Variants of a minibinder against a RidA family protein

The target was a RidA family protein from Paraburkholderia.

Target sequence: MEQSMRYSALGSLTSPKTKQRDNNPTIRPKLRWLMMSGNAHLLSSKRISTSIEEQSENVWRSTIDALEKAGMTVHDIVKVTQYLKLEEHIPLYSAIRDKYLEGAMPASTLLVVPHLDPSSRLVDVEIIAAKDDLEFSTKQ

Starting binder sequence: QIDIEYLESEGGTTEERFAEFRAMLAEEREGRRALGMPDILSDEEFEAEAREIFDLVMRKLAQ

Co-folded model of the target and the binder:
Amino acid sequence: MEQSMRYSALGSLTSPKTKQRDNNPTIRPKLRWLMMSGNAHLLSSKRISTSIEEQSENVWRSTIDALEKAGMTVHDIVKVTQYLKLEEHIPLYSAIRDKYLEGAMPASTLLVVPHLDPSSRLVDVEIIAAKDDLEFSTKQ
Amino acid sequence: QIDIEYLESEGGTTEERFAEFRAMLAEEREGRRALGMPDILSDEEFEAEAREIFDLVMRKLAQ
């Protein structure tokens, strides 16, 4: 009945982490991960729209912006976890999401949940993306 | 940037890469706890979720 996904509400982190293992490589795979919660607009403390259309657009625009800053695209998304407060919002939210995904087919989980924080929030989206930069490593 | 986490993997073996990914998730888990947010997942559930996500990524990259 219940899925473990209900319990994976994630906060934000501000500290990227890099580990150094070897300082002599010439060619190295560069697996990069991006994890994002859809809470960016909530952290600004601005008034939250009451419309599912506007909230869905804002969440996905923020997602696209984060991917671009990481040098990734929507096709690098591996998993999308989506929380909606109201079941009747699924069709409109889904149409907006699909517009932004541009045909990408990540693993997708959508749950209808009784509470989102703050209470005016109608949708939350978490994504995990990964990209393997297998070309010759570059200094960045 | 307070709602985004990234990681450049330096690991060579699959298990080294998993350890790096898991450490990133664990740091986020600890950050939520430091903010006073409840930790809903047991340690076993956290480990299983980390492994599931990692396996999905590795399958995607093998294509």

All structures and outcomes here came from computational prediction, and none was measured.

The first mutant changed aspartate 3 to leucine on the binder's strand, where Asp3 made a main-chain hydrogen bond with target Ser37. It was about level with the start in silico, so the start remained the running best. Leu3 kept that bond and added packing and further hydrogen bonding to Ser37 in a shifted pose, to no evident benefit.

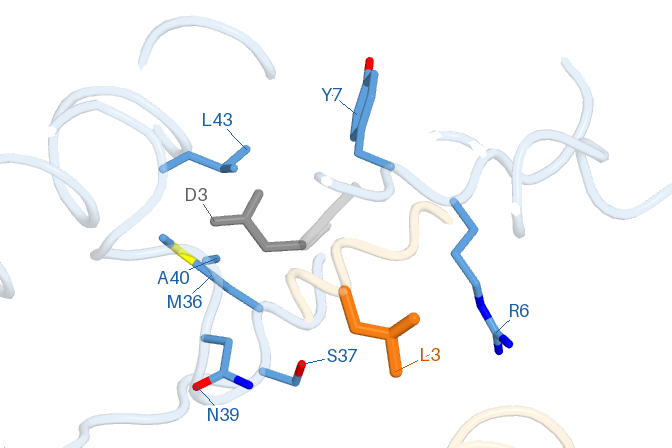
Binder aspartate 3 to leucine, with the old side chain gray, the new one orange, and target residues including Ser37 and Asn39 blue. In every panel, a dashed line is a polar contact in that particular model; the text follows the consensus of the predictions, so the two can differ.

On the binder's first helix, glutamate 27 to leucine replaced a side chain that rested against target Leu13. The prediction hardly moved, and the swap was dropped. Leu27 found no lasting partner, while the pose shifted and binder Ile4 met target Ala40. The glutamate's contact appeared dispensable.

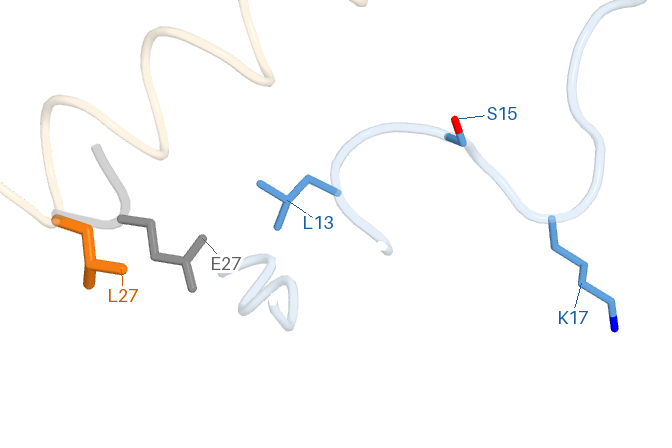
Binder glutamate 27 to leucine, with target Leu13, Ser15 and Lys17.

Three strand swaps came together: glutamine 1 to methionine, aspartate 3 to leucine and leucine 7 to phenylalanine. Gln1 had grazed target Thr14, while Asp3 and Leu7 paired with the backbone of target Ser37 and Trp33, respectively, and Leu7 also leaned on that tryptophan. There was no appreciable predicted change, and the start stayed. The pose moved and Met1 only brushed target Asn39, Ala40 and Leu43, but positions 3 and 7 kept their contacts, probably because backbone pairing can accommodate different side chains.

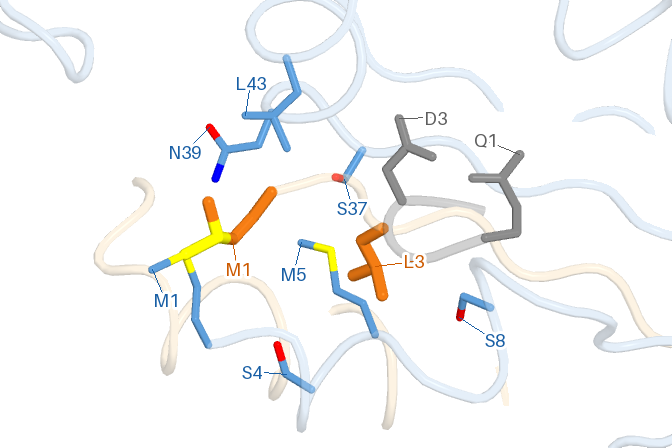
Binder aspartate 3 to leucine and glutamine 1 to methionine, with target Ser37, Asn39 and Leu43.

Leucine 7 to aspartate was combined with phenylalanine 54 to isoleucine, on the binder's second helix. Both original side chains lay against target Trp33. The mutant underperformed the running best in silico and gave no reliable pose. Putting a charge beside the indole while removing an aromatic neighbor plausibly spoiled a hydrophobic patch, though neither swap could be blamed alone.

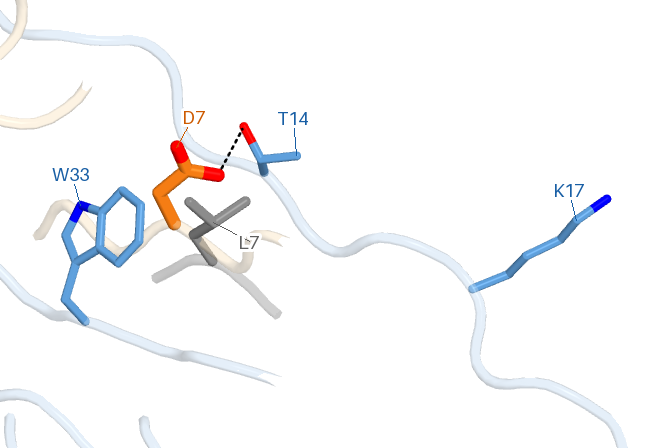
Binder leucine 7 to aspartate, with target Thr14, Lys17 and Trp33.

Glutamate 28 to phenylalanine altered a first-helix residue that touched target Met35. The predicted gain was large, and this mutant became the running best. In a shifted pose, Phe28 spread across target Met35, Met36 and Ser37, and binder Asp3 reached target Asn39. An aromatic ring presumably suited this methionine-rich stretch far better than a carboxylate, which is costly to take out of water.

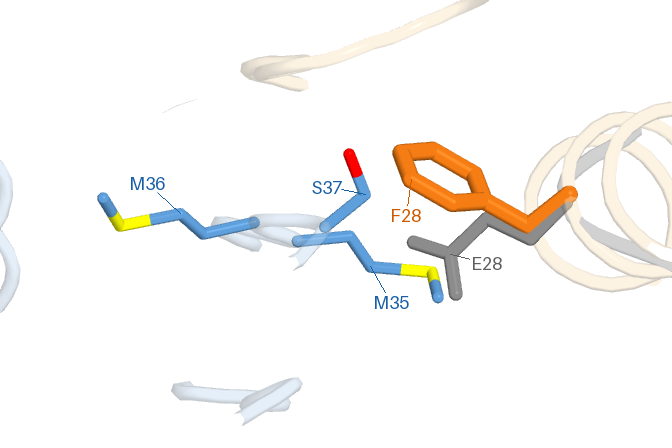
Binder glutamate 28 to phenylalanine by target Met35, Met36 and Ser37, with the old binder superposed on the new pose.

On that background, isoleucine 4 to valine shortened a strand residue contacting target Met36 and Ala40. The two designs performed alike in silico, and Ile4 was retained. Val4 held only Met36. As the pose adjusted, binder Phe21 reached target Met35 and binder Arg29 formed a salt bridge with target Glu126, but packing against target Asn39 and Ser37 was lost, so the changes may have cancelled.

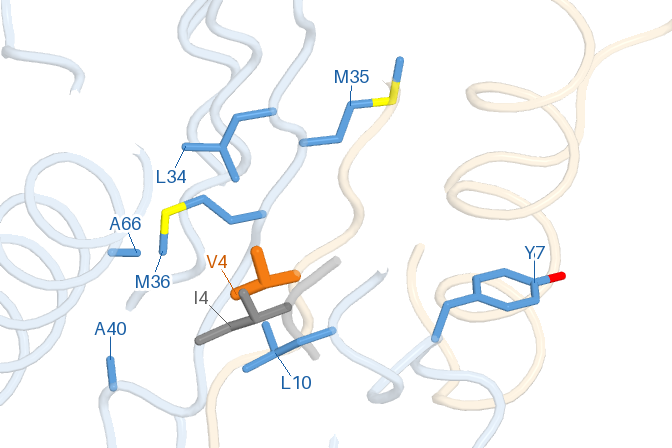
Binder isoleucine 4 to valine, with target Leu34, Met36 and Ala40.

Aspartate 3 to leucine was then tried with Phe28 present, where Asp3 touched target Asn39 and Ala40 besides pairing with Ser37. A predicted gain made this the running best. Leu3 itself kept only the backbone bond, but the pose shifted, bringing binder Ile2 against target Met36 and Leu43, and binder Phe21 against target Met35. Since the same swap had been neutral in the start, its benefit seemed indirect and dependent on how the Phe28 binder sat.

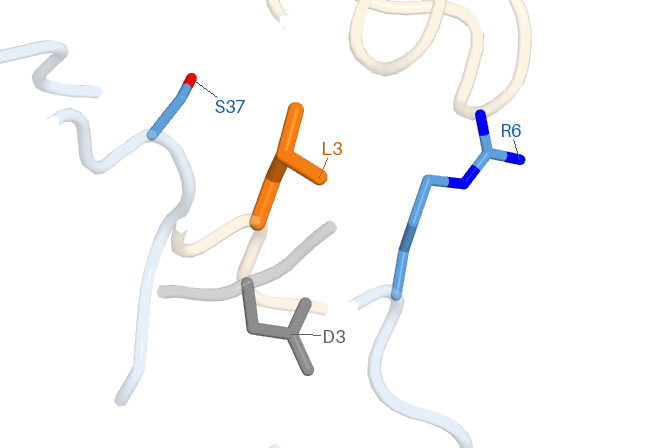
Binder aspartate 3 to leucine by target Arg6 and Ser37, with the old binder superposed on the new pose.

The next mutant carried isoleucine 2 to phenylalanine, phenylalanine 28 to tryptophan and isoleucine 40 to arginine. Ile2 had contacted target Met36, Ala40 and Leu43; Phe28 covered target Met35 through Ser37 and Glu126; and Ile40, in the loop between the helices, sat against target Tyr83 and Leu111. The result was a predicted loss. In the altered pose Trp28 kept the same partners, Phe2 moved to target Asn39 and Leu42, and Arg40 merely skimmed target Val113. Lost hydrophobic packing at position 2 or 40 was a plausible cause, though the swaps were not separated.

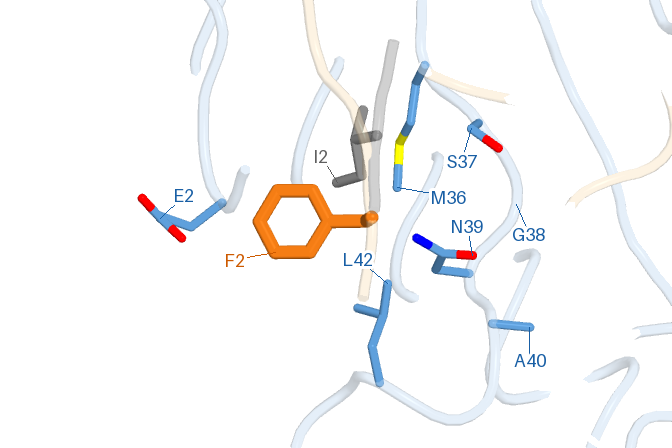
Binder isoleucine 2 to phenylalanine, with target Met36, Asn39, Ala40 and Leu42.

Phenylalanine 21 to asparagine and valine 57 to lysine changed one residue in each binder helix. Phe21 had rested on target Trp33 and Met35, and Val57 on target Trp33, Val78 and Ala130. This pair underperformed by a wide margin in silico, and the binder could not be placed with confidence. Both swaps put polar groups against a nonpolar surface, which probably offered them nothing in return for shedding water.

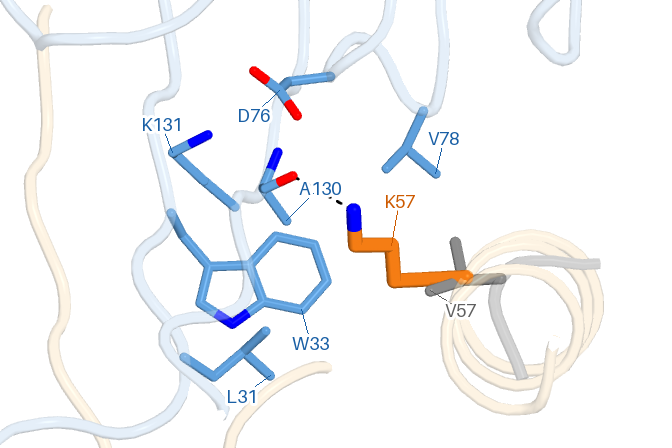
Binder valine 57 to lysine, with target Trp33, Val78 and Ala130.

Valine 57 to isoleucine, made alone, added a single carbon facing the same target Trp33, Val78 and Ala130. It brought a predicted loss and was not kept. Ile57 held Val78 and Ala130 but lost Trp33, suggesting little room for extra bulk. Among other changes, binder Arg17 came close to the like charge of target Arg28, which may also have hurt.

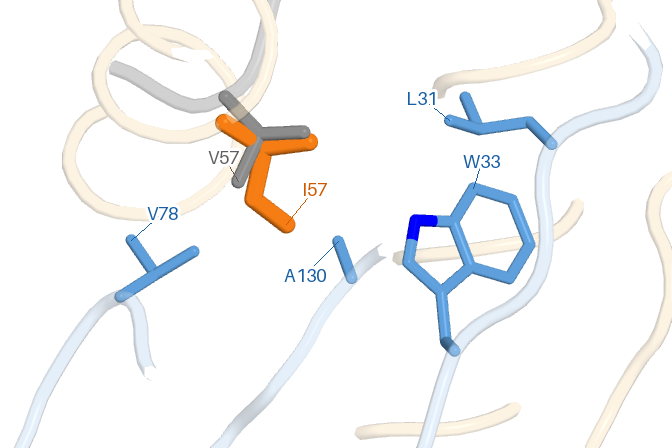
Binder valine 57 to isoleucine, with target Leu31, Trp33, Val78 and Ala130.

In the loop after the binder's strand, glutamate 10 to tryptophan replaced a salt-bridge partner of target Lys30. The computed outcome was essentially a tie, leaving the running best in place. Trp10 touched target Glu2, Gln3, Gln20, Arg21 and Lys30, and new polar contacts appeared elsewhere. Packing among such flexible, polar side chains perhaps only made up for the missing salt bridge.

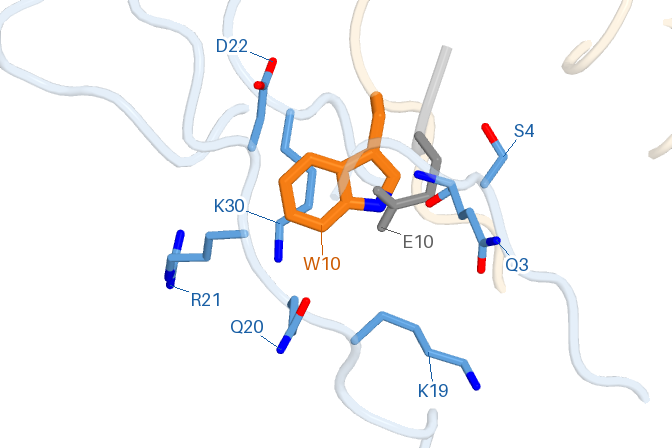
Binder glutamate 10 to tryptophan, with target Gln3, Gln20, Arg21 and Lys30.

Leucine 3 to serine revisited the strand position whose only contact was its backbone bond to target Ser37. In silico the serine underperformed, so leucine stayed. Ser3 made the same bond, and the contacts did not explain the difference.

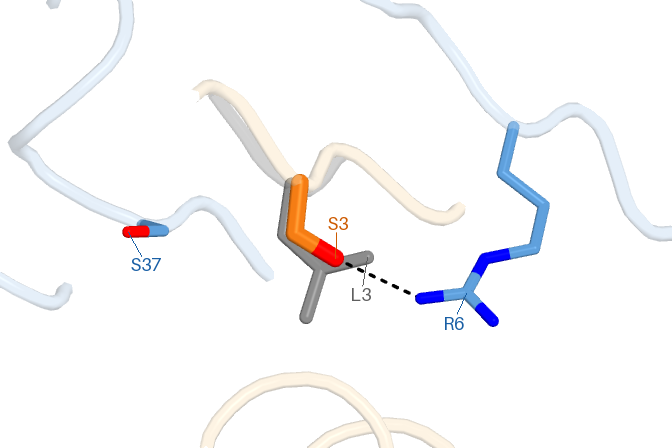
Binder leucine 3 to serine, with target Arg6 and Ser37.

Arginine 32 to lysine came with valine 57 to alanine. Arg32, on the first helix, had touched and hydrogen-bonded to target Ser37 and formed a salt bridge with target Glu126, while Val57 contacted target Trp33, Val78 and Ala130. The mutant outperformed the running best in silico and replaced it. Lys32 lost the hydrogen bond but kept the rest. Ala57 retained Trp33 and Val78, and binder Met58 now reached target Leu31 and Trp33, with binder Arg17 also meeting Leu31. A smaller residue at 57 may have let the helix settle closer, consistent with the isoleucine result, but the credit belonged to the pair.

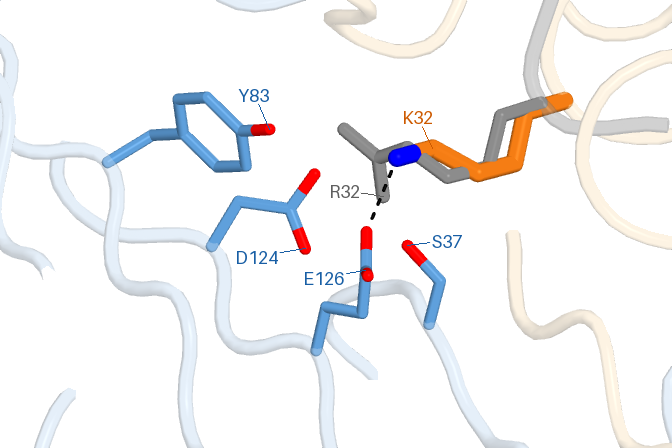
Binder arginine 32 to lysine, with target Ser37, Tyr83, Asp124 and Glu126.

Isoleucine 40 to phenylalanine enlarged the loop residue that now touched target Leu111. Neither a gain nor a loss was predicted, and Ile40 remained. Phe40 lay against target Tyr83 and Val113 instead, apparently trading one hydrophobic arrangement for a comparable one.

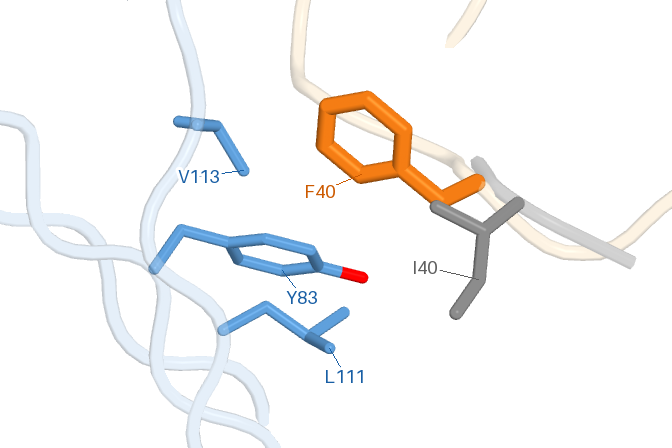
Binder isoleucine 40 to phenylalanine, with target Tyr83, Leu111 and Val113.

Another mutant combined methionine 24 to alanine on the first helix with glutamate 49 to phenylalanine and isoleucine 53 to valine on the second. Met24 had contacted target Trp33 and Met35, Glu49 scarcely reached target Lys79, and Ile53 sat against target Lys79 and Ile128. Together they gave a predicted gain and entered the running best. Phe49 and Val53 both packed against Lys79 and Ile128, whereas Ala24 only grazed Met35. Binder Glu5 and Ile40 also picked up packing with target Met35 and Tyr83, respectively. The new ring may have covered Ile128 and the lysine's aliphatic stem more fully, although no swap was tested alone.

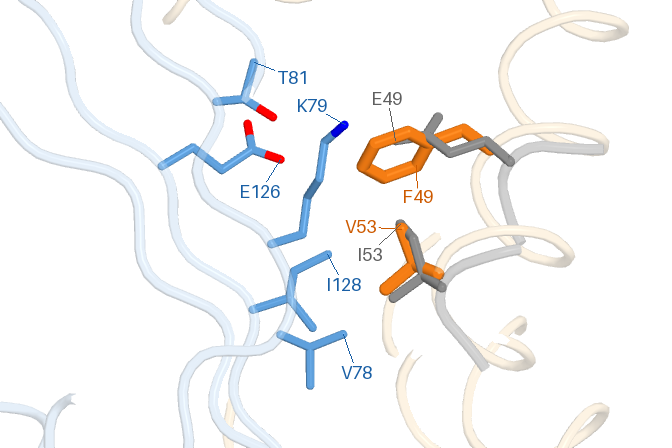
Binder isoleucine 53 to valine and glutamate 49 to phenylalanine, with target Val78, Lys79 and Ile128.

Glutamine 1 to methionine, isoleucine 2 to threonine and isoleucine 40 to valine followed as a set. Gln1 had paired with the backbone of target Asn39, Ile2 contacted target Met36, Gly38 and Ser62, and Ile40 lay on target Tyr83 and Leu111. A large predicted loss left the running best unchanged. The pose shifted, Met1 and Thr2 had no stable contacts, and Val40 kept only Tyr83. Binder Leu3 and Glu5 also lost their backbone bonds to target Ser37 and Met35. The start of the strand seemed to have peeled away, possibly for want of a hydrophobic anchor at position 2, though the other swaps could have contributed.

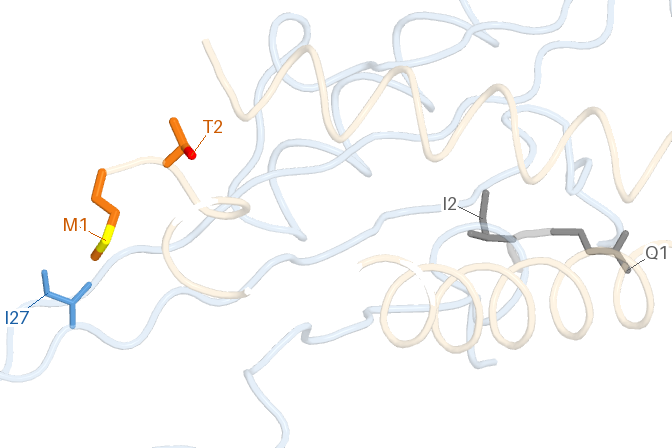
Binder isoleucine 2 to threonine and glutamine 1 to methionine, with target Ile27 and the old binder superposed on the new pose.

The best design overall carried aspartate 3 to leucine, methionine 24 to alanine, glutamate 28 to phenylalanine, arginine 32 to lysine, glutamate 49 to phenylalanine, isoleucine 53 to valine and valine 57 to alanine. It far outperformed the start in silico, and its interface was predicted with confidence.

Final binder sequence: QILIEYLESEGGTTEERFAEFRAALAEFREGKRALGMPDILSDEEFEAFAREVFDLAMRKLAQ

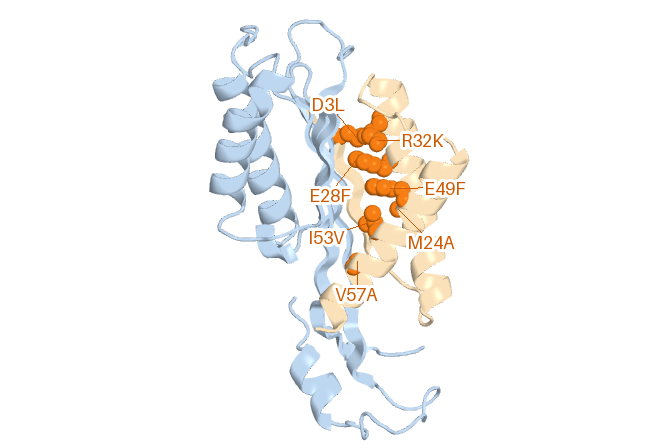
The whole final complex, with the target pale blue, the binder pale orange, and side chains that differ from the start as orange spheres.

The predictions favored a binder whose strand paired, through positions 1, 3, 5, 7 and 9, with the target backbone from Asn39 back to Leu31, with isoleucine at 2 and, once Phe28 was present, leucine at 3. They also favored hydrophobic cover for target Trp33 and Met35, supplied by binder Leu7, Phe21, Leu25, Phe54 and Met58, with phenylalanine at 28 giving the clearest single gain. Around that core, the preferred design had a positive charge at binder position 32 facing target Glu126, a sizeable nonpolar residue at 40 near target Tyr83, nonpolar residues at 49 and 53 over target Lys79 and Ile128, and a small one at 57 beside target Trp33 and Val78.

The predictions disfavored extra bulk at binder position 57 and serine at 3. Polar or charged residues at 2, 7, 21, 40 and 57 also looked best avoided, although that evidence came only from combined swaps. Hydrophobic replacements at 10 and 27 brought no predicted benefit.